Biochemist: Which surface of the DUF1292 domain-containing protein does this nanobody cover?

The target sequence: MATVMNITEINIITVDKSDDVWLIEGEITFEEELLTTFQANYNSITGEFEELDIETDPKDYDEDDLKEMILKAVENYE

The starting nanobody: QVQLQESGGGLVQAGGSLRLSCTTSGFLFKGSYISWFRQAPGEEREFVGAIRVSDDTTDYADSVEGRFTISRDNAKNTFYLQMNSLKTEDTAVYYCARAWARSGRRVRLSDVRVWGQGTQVTVSS

Here is the predicted structure of the unmutated complex.
């Protein structure tokens, strides 16, 4: 039985909100200390990610959970 | 450490051709652009063209469209600017740039994350 990999931390490096589509760059830590970087284009009008690209993508995680965690981290990034 | 390295600049007669290379290092996210800018003495850096890494979509400044072509090597971290029908006004230092920009918009100077060191192109009459 395949297990869903837990996402343990999101660290935001930059956020560019100068347009309705936000450019978000950061790091994701998955369980077992797999650390990787990501870039995302988030449409702040539609509430949808237009792109979410992960350098070392393990693929076996809840993508909706990841998106929610990224947005929460952006909120706290200030 | 050098993340972008241009080469291929030089002296060429008007009407001639020249191909510039830009070798990049590091991971290229799908939303990345490789872009060429140029700067003549006393001027600001000017957009020349860009290629989107994910789909090879290209954009060119009006002044070079039809004469310049951006391409890349299938298996390499190398991008090319093929410059044909060169004019004296094309004389400048050409910079390769790594940018991150929203899809469907021209790469702006403010979108550039990394600049190369530049390579001189001189077009003589």
């Amino acid at each position: 039985m395949a297990t869903v990999m837990n996402i343990t931390e999101i660290n935001i490096i930059t956020v560019d909100k100068s347009d309705d589509v936000w450019l978000i760059e950061g790091e994701i830590t998955f369980e077992e200390e797999l650390l990787t970087t990501f870039q995302a284009n988030y449409n702040s009008i539609t509430g949808e990610f237009e792109e979410l690209d992960i350098e070392t993508d393990p693929k076996d995680y809840d993508e909706d959970d990841l998106k929610e965690m990224i947005l929460k981290a952006v909120e706290n990034y200030e | 450490q050098v993340q972008l390295q241009e080469s291929g600049g030089g002296l060429v007669q008007a009407g001639g051709s020249l191909r510039l290379s830009c070798t990049t290092s590091g991971f290229l996210f799908k939303g990345s652009y490789i872009s060429w800018f140029r700067q003549a003495p006393g001027e600001e850096r000017e957009f020349v063209g860009a290629i989107r890494v994910s789909d090879d979509t290209t954009d060119y400044a009006d002044s070079v469209e039809g004469r310049f072509t951006i391409s890349r090597d299938n298996a390499k971290n190398t991008f090319y600017l093929q410059m044909n029908s060169l004019k004296t006004e094309d004389t400048a230092v050409y910079y390769c740039a790594r940018a991150w920009a929203r899809s469907g918009r021209r790469v702006r100077l403010s979108d550039v994350r990394v600049w190369g060191q530049g390579t001189q192109v001189t077009v003589s009459s």

Structural biologist: An acidic face of beta strands and neighbouring loops. All structures and binding effects here come from computation, not measurement. Numbering runs sequentially along each chain, without an antibody scheme.

In the binder's CDR1, F27 rests on target E55, F29 lies across target T37, F38, Q39, D53 and E55, and K30 meets target D53. From CDR2, R52 pairs with target E51. In CDR3, W100 covers target L23, I24, E25 and Q39, while R102, R105 and R113 between them reach target D16, D19 and E25.

Biochemist: Take that as the parent sequence, to be replaced whenever a design improves on it. Rate the swap W100F as positive, negative or null for affinity.

Structural biologist: Positive, by prediction. Phenylalanine keeps the packing against target L23, E25 and Q39, though it gives up I24 and a hydrogen bond to N41. Elsewhere, binder Q1 and F27 gain contacts with target E55 and I54 respectively, while R102 loses its salt bridge to target D19. The smaller ring may let the binder settle differently. F100 is carried forward.

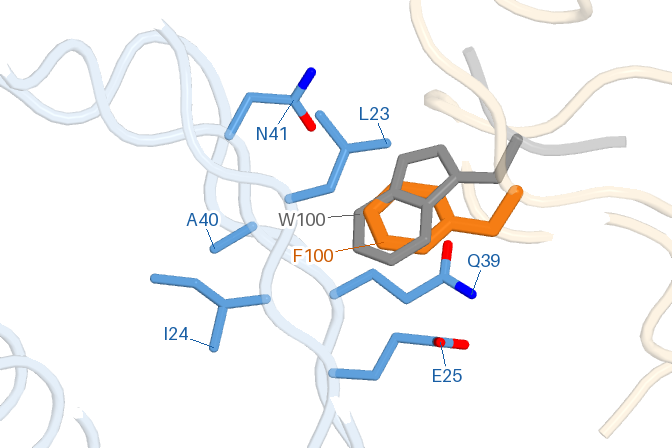
W100F beside target L23, E25, Q39 and N41, with the old side chain gray, the new one orange and target residues blue. Only one of the repeated predictions is pictured each time, with dashes for its possible hydrogen bonds; only those that persist from model to model count as bonds in the text.

Biochemist: Would G31R, in CDR1, be a gain or a loss for binding?

Structural biologist: A large predicted loss. Glycine only grazes target E51 and D53, and with arginine no reliable binding arrangement emerges. Despite the nearby acids, the long side chain may not fit, but there are no dependable contacts to confirm that.

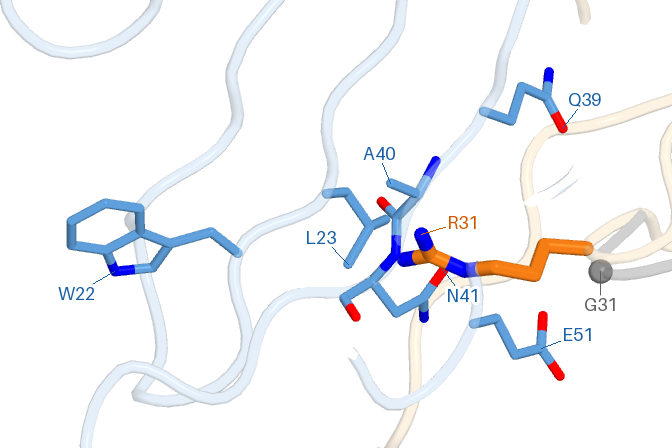
G31R laid onto the earlier design's pose, near target Q39, A40, N41 and E51.

Biochemist: Does S103R, in CDR3, weaken or strengthen binding?

Structural biologist: Strengthens it, in the model. Serine has no lasting partner, whereas arginine forms a salt bridge with target E51, a plausible benefit on this acidic face. Binder S32 also gains a hydrogen bond to target Q39. R103 joins the parent sequence.

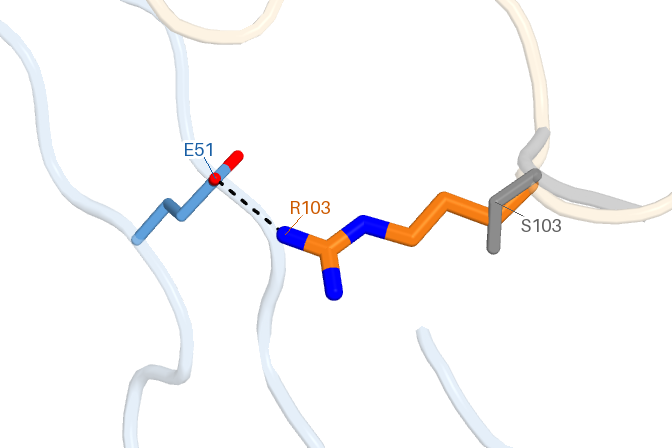
S103R beside target E51.

Biochemist: How do you rate G31Y, R52N and F100W together: positive, negative or null?

Structural biologist: Strongly negative, as computed. Tyrosine lies against target E51 and D53 but lacks the backbone hydrogen bond that glycine now makes to D53. N52 loses the salt bridge to target E51, and W100 adds contact with target I24. Losing those polar links may outweigh the extra packing, though this design cannot apportion the blame.

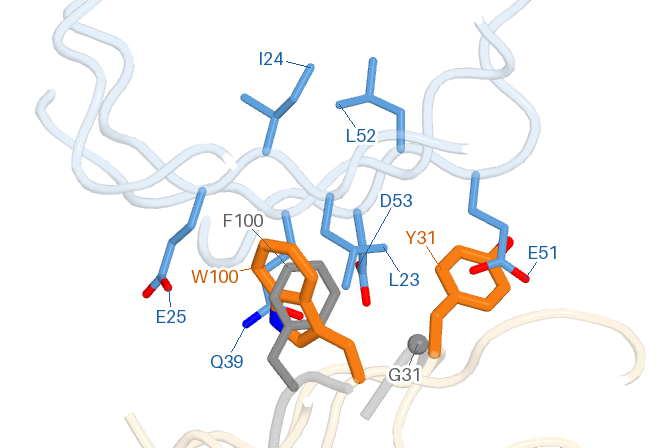
F100W and G31Y with target L23, E25, Q39, E51 and D53.

Biochemist: Would K30E, G31N and R106P together be a gain or a loss?

Structural biologist: A predicted gain. N31 trades glycine's bond to target D53 for hydrogen bonds to target N41 and to both the backbone and side chain of Q39, and it also touches target E51. Its short amide can both donate and accept, which suits these partners. E30 bonds through its backbone to target D53, which K30 only brushes, and binder R98 gains a bond to target Q39. Position 106, in CDR3, has no stable contact either way. All three enter the parent sequence, their separate shares unresolved by this design.

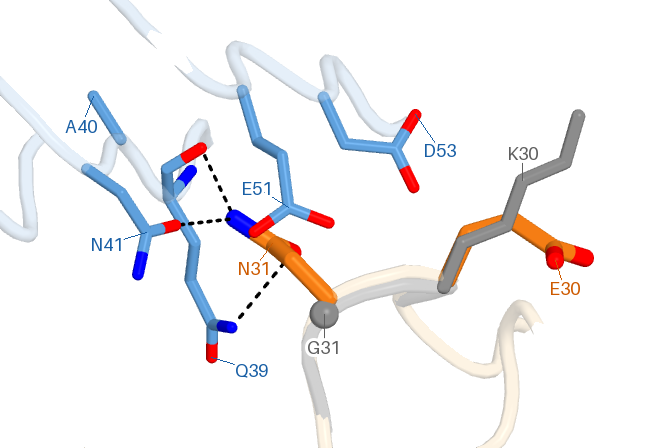
G31N and K30E with target Q39, N41, E51 and D53.

Biochemist: Does N31Y weaken or strengthen binding?

Structural biologist: It is predicted to weaken it greatly. The ring leans on target E51 and D53, but the hydrogen bonds to target Q39 and N41 disappear, as does the one from binder S32 to Q39. Packing seems a poor substitute for that network.

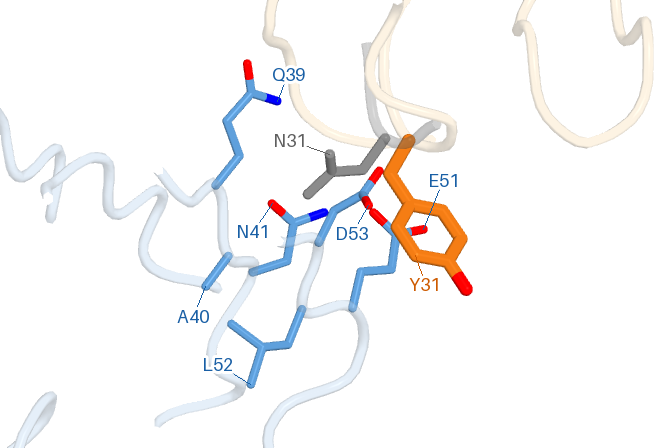
N31Y with target Q39, N41, E51 and D53.

Biochemist: Rate A101V, in CDR3, for affinity.

Structural biologist: Strongly negative, the model says. Alanine skims target L23, valine skims target N41, and binder N31 loses its packing against target Q39. Such small changes don't explain so large a drop. Perhaps the branched side chain disturbs the loop's shape.

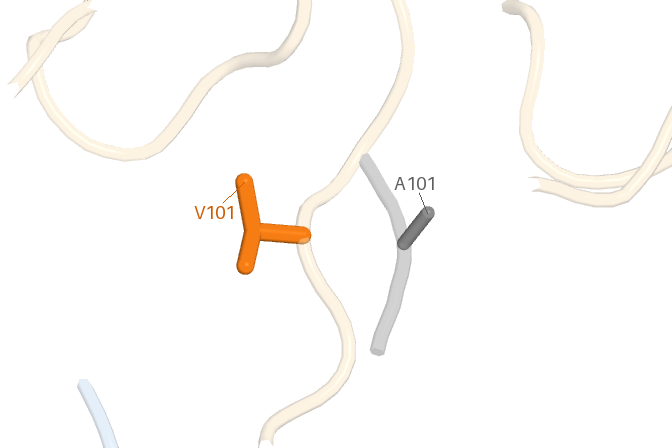
A101V with the old binder laid onto the new pose and no target residue close enough to draw.

Biochemist: Would R98A, at the base of CDR3, be a gain or a loss?

Structural biologist: A computed loss. Alanine cannot replace arginine's hydrogen bond to target Q39. Binder N31 also loses a bond to that glutamine, and F27 slips off target I54, so R98 may help position its neighbours too.

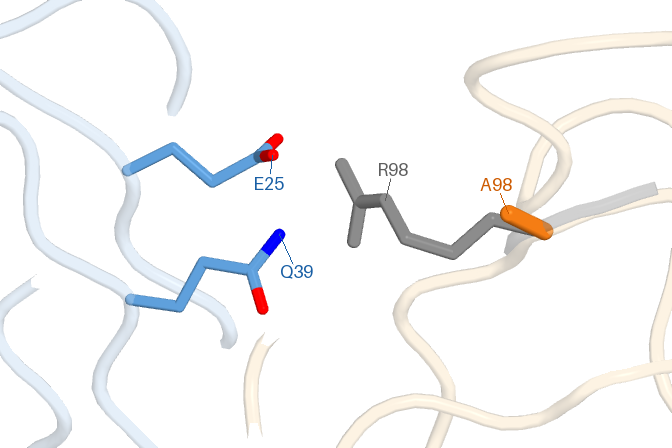
R98A near target E25 and Q39.

Biochemist: Does F27W weaken or strengthen binding?

Structural biologist: Weakens it sharply, by prediction. Phenylalanine spans target I54 and E55, while tryptophan keeps only E55. Binder Q1 loses its bond to that glutamate, and N31 loses both bonds to target Q39. The larger ring may push CDR1 out of alignment.

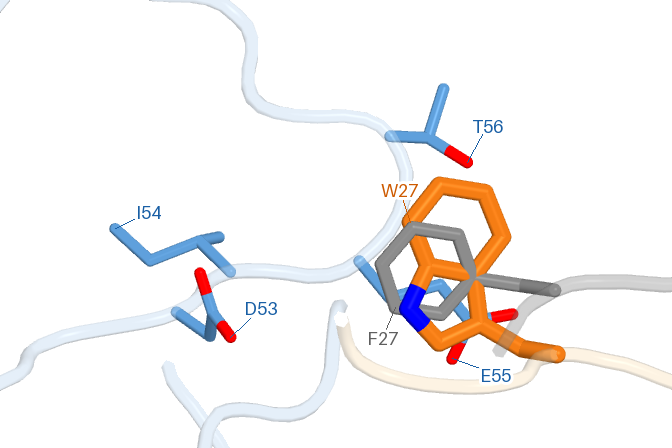
F27W beside target D53, I54, E55 and T56.

Biochemist: Is R113K positive, negative or null for affinity?

Structural biologist: Negative, as modelled. Lysine preserves the salt bridge to target E25 but not the packing against it. Arginine's flat guanidinium group seems to offer something beyond charge.

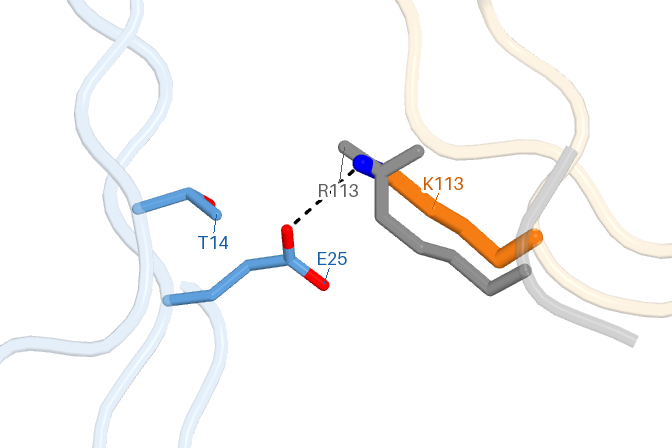
R113K near target T14 and E25.

Biochemist: Would R52K be a gain or a loss?

Structural biologist: An expected loss. Both residues form a salt bridge with target E51, and binder R102 even regains one with target D19, so the contacts leave this unexplained. Arginine may simply meet the carboxylate with better geometry.

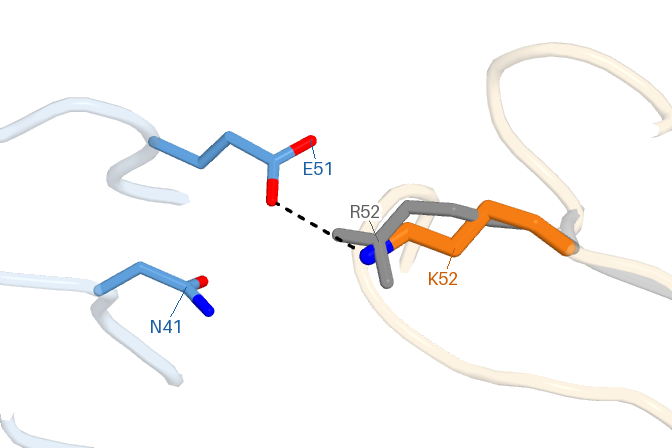
R52K near target N41 and E51.

Biochemist: Does F27L weaken or strengthen binding?

Structural biologist: The model has it much weaker. Leucine holds target E55 but lets go of I54, and binder N31 and R98 each lose a hydrogen bond to target Q39. With both a larger and a smaller hydrophobic residue faring badly, phenylalanine's particular shape probably matters.

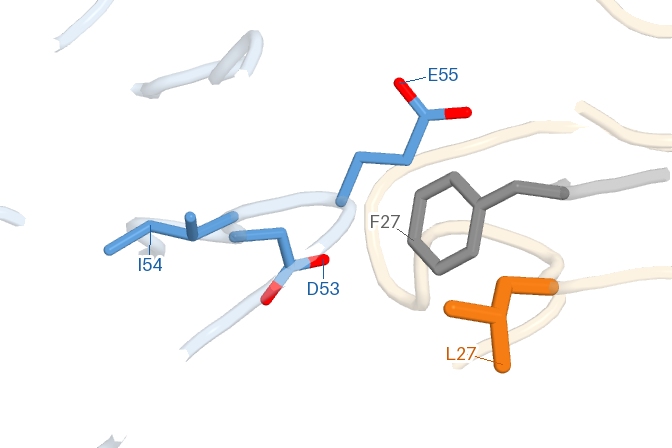
F27L beside target D53, I54 and E55.

Biochemist: Rate N31G as positive, negative or null.

Structural biologist: Strongly negative, in the prediction. Glycine recovers its backbone bond to target D53 but has no side chain for target Q39 and N41. Binder E30 and S32 lose their hydrogen bonds too. Because E30 and P106 remain, this design isolates asparagine and suggests it drives the gain from those three swaps.

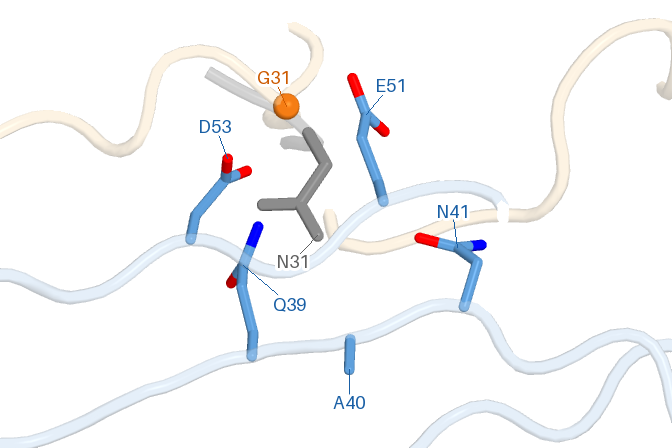
N31G with target Q39, N41, E51 and D53.

Biochemist: Would L28I, E30R and T57S together be a gain or a loss?

Structural biologist: A loss, as computed. R30 keeps the backbone bond to target D53 and adds packing there, yet binder N31 loses a bond to target Q39. Positions 28 in CDR1 and 57 in CDR2 have no consistent partner before or after. A seemingly better charge match isn't enough, though no single swap can be blamed.

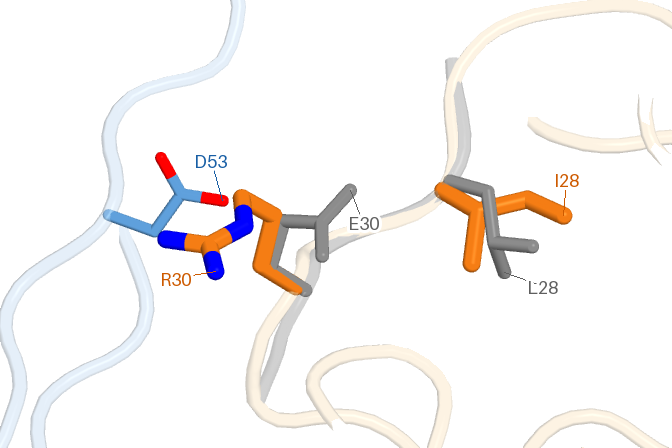
E30R and L28I with target D53.

Biochemist: Does N31H weaken or strengthen binding?

Structural biologist: Predicted binding is far weaker. Histidine hydrogen-bonds to target D53 and rests against it and E51, abandoning target Q39 and N41. Binder F27, E30 and S32 each lose a contact as well. Being polar apparently isn't sufficient without the reach and shape to meet those two partners.

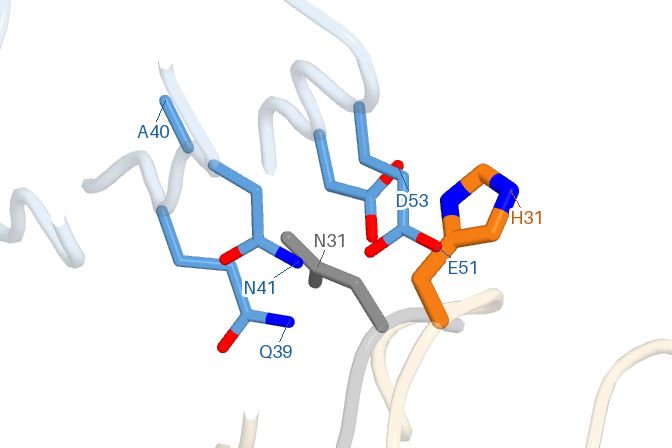
N31H with target Q39, N41, E51 and D53.

Biochemist: How do you rate E30R, N31R and F100W together?

Structural biologist: Strongly negative, by prediction. The design finds no trustworthy placement on the target, so new contacts can't be assigned. That echoes G31R and makes arginine at 31 a suspect, but the other swaps may contribute.

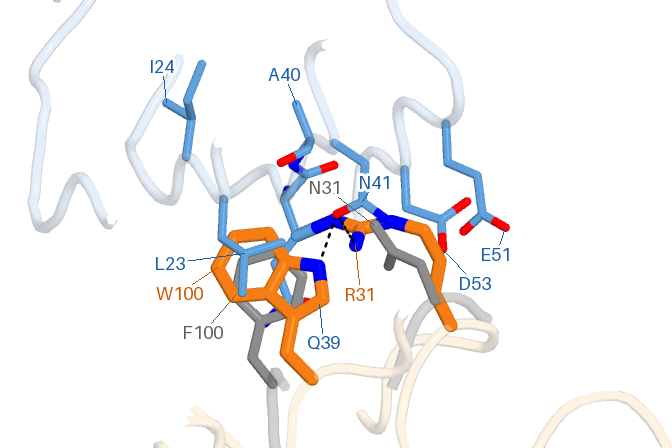
F100W and N31R with target L23, Q39, N41, E51 and D53.

Biochemist: Would N31Q, R52H and R102N together be a gain or a loss?

Structural biologist: A large modelled loss. Glutamine, one methylene longer than asparagine, keeps only the contact with target E51, and H52 drops the salt bridge to that acid. N102 still reaches target D19, V21 and L23 but loses arginine's links to target D16 and S18. Three anchors change at once, so their individual costs are unknown.

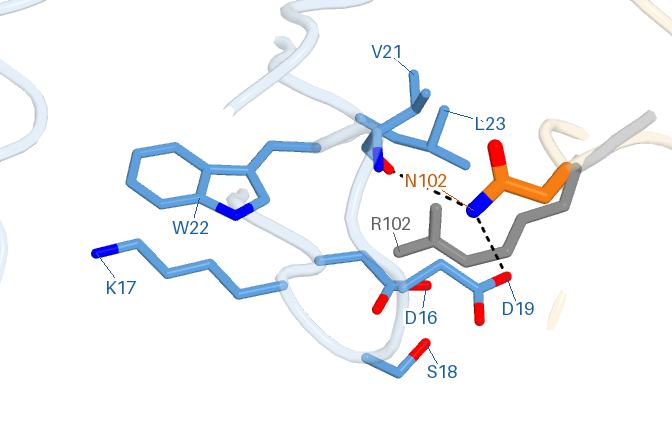
R102N among target D16, S18, D19, V21 and L23.

Biochemist: Which design comes out best overall?

Structural biologist: The one carrying K30E, G31N, W100F, S103R and R106P. It is predicted to bind far better than the start, with a confidently modelled interface.

Its sequence: QVQLQESGGGLVQAGGSLRLSCTTSGFLFENSYISWFRQAPGEEREFVGAIRVSDDTTDYADSVEGRFTISRDNAKNTFYLQMNSLKTEDTAVYYCARAFARRGRPVRLSDVRVWGQGTQVTVSS

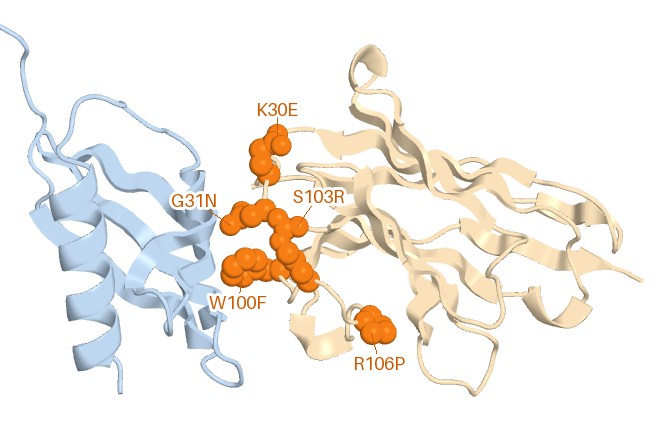
The whole final complex, with the target pale blue, the binder pale orange and side chains that differ from the start as orange spheres.

Biochemist: So what does this target want from a binder?

Structural biologist: The predictions favor a closely fitted polar centre: asparagine at binder position 31, bonding to target Q39 and N41, with S32 and R98 also holding Q39. Around it they favor phenylalanines, at 27 against target I54 and E55 and at 100 over target L23 to E25. Binder F29 packs broadly too, although no swap tests it.

For the acids, they favor arginines: binder R52 for target E51, R113 for target E25 and, less directly tested, R102 for target D16. R103 helps when introduced, though its salt bridge isn't a steady feature of the final interface.

They argue against glycine or bulky residues at 31, tryptophan at 27 or 100, leucine at 27, valine at 101 and alanine at 98. Even lysine at 52 or 113 falls short, so the predictions favor matching this surface in shape as well as charge.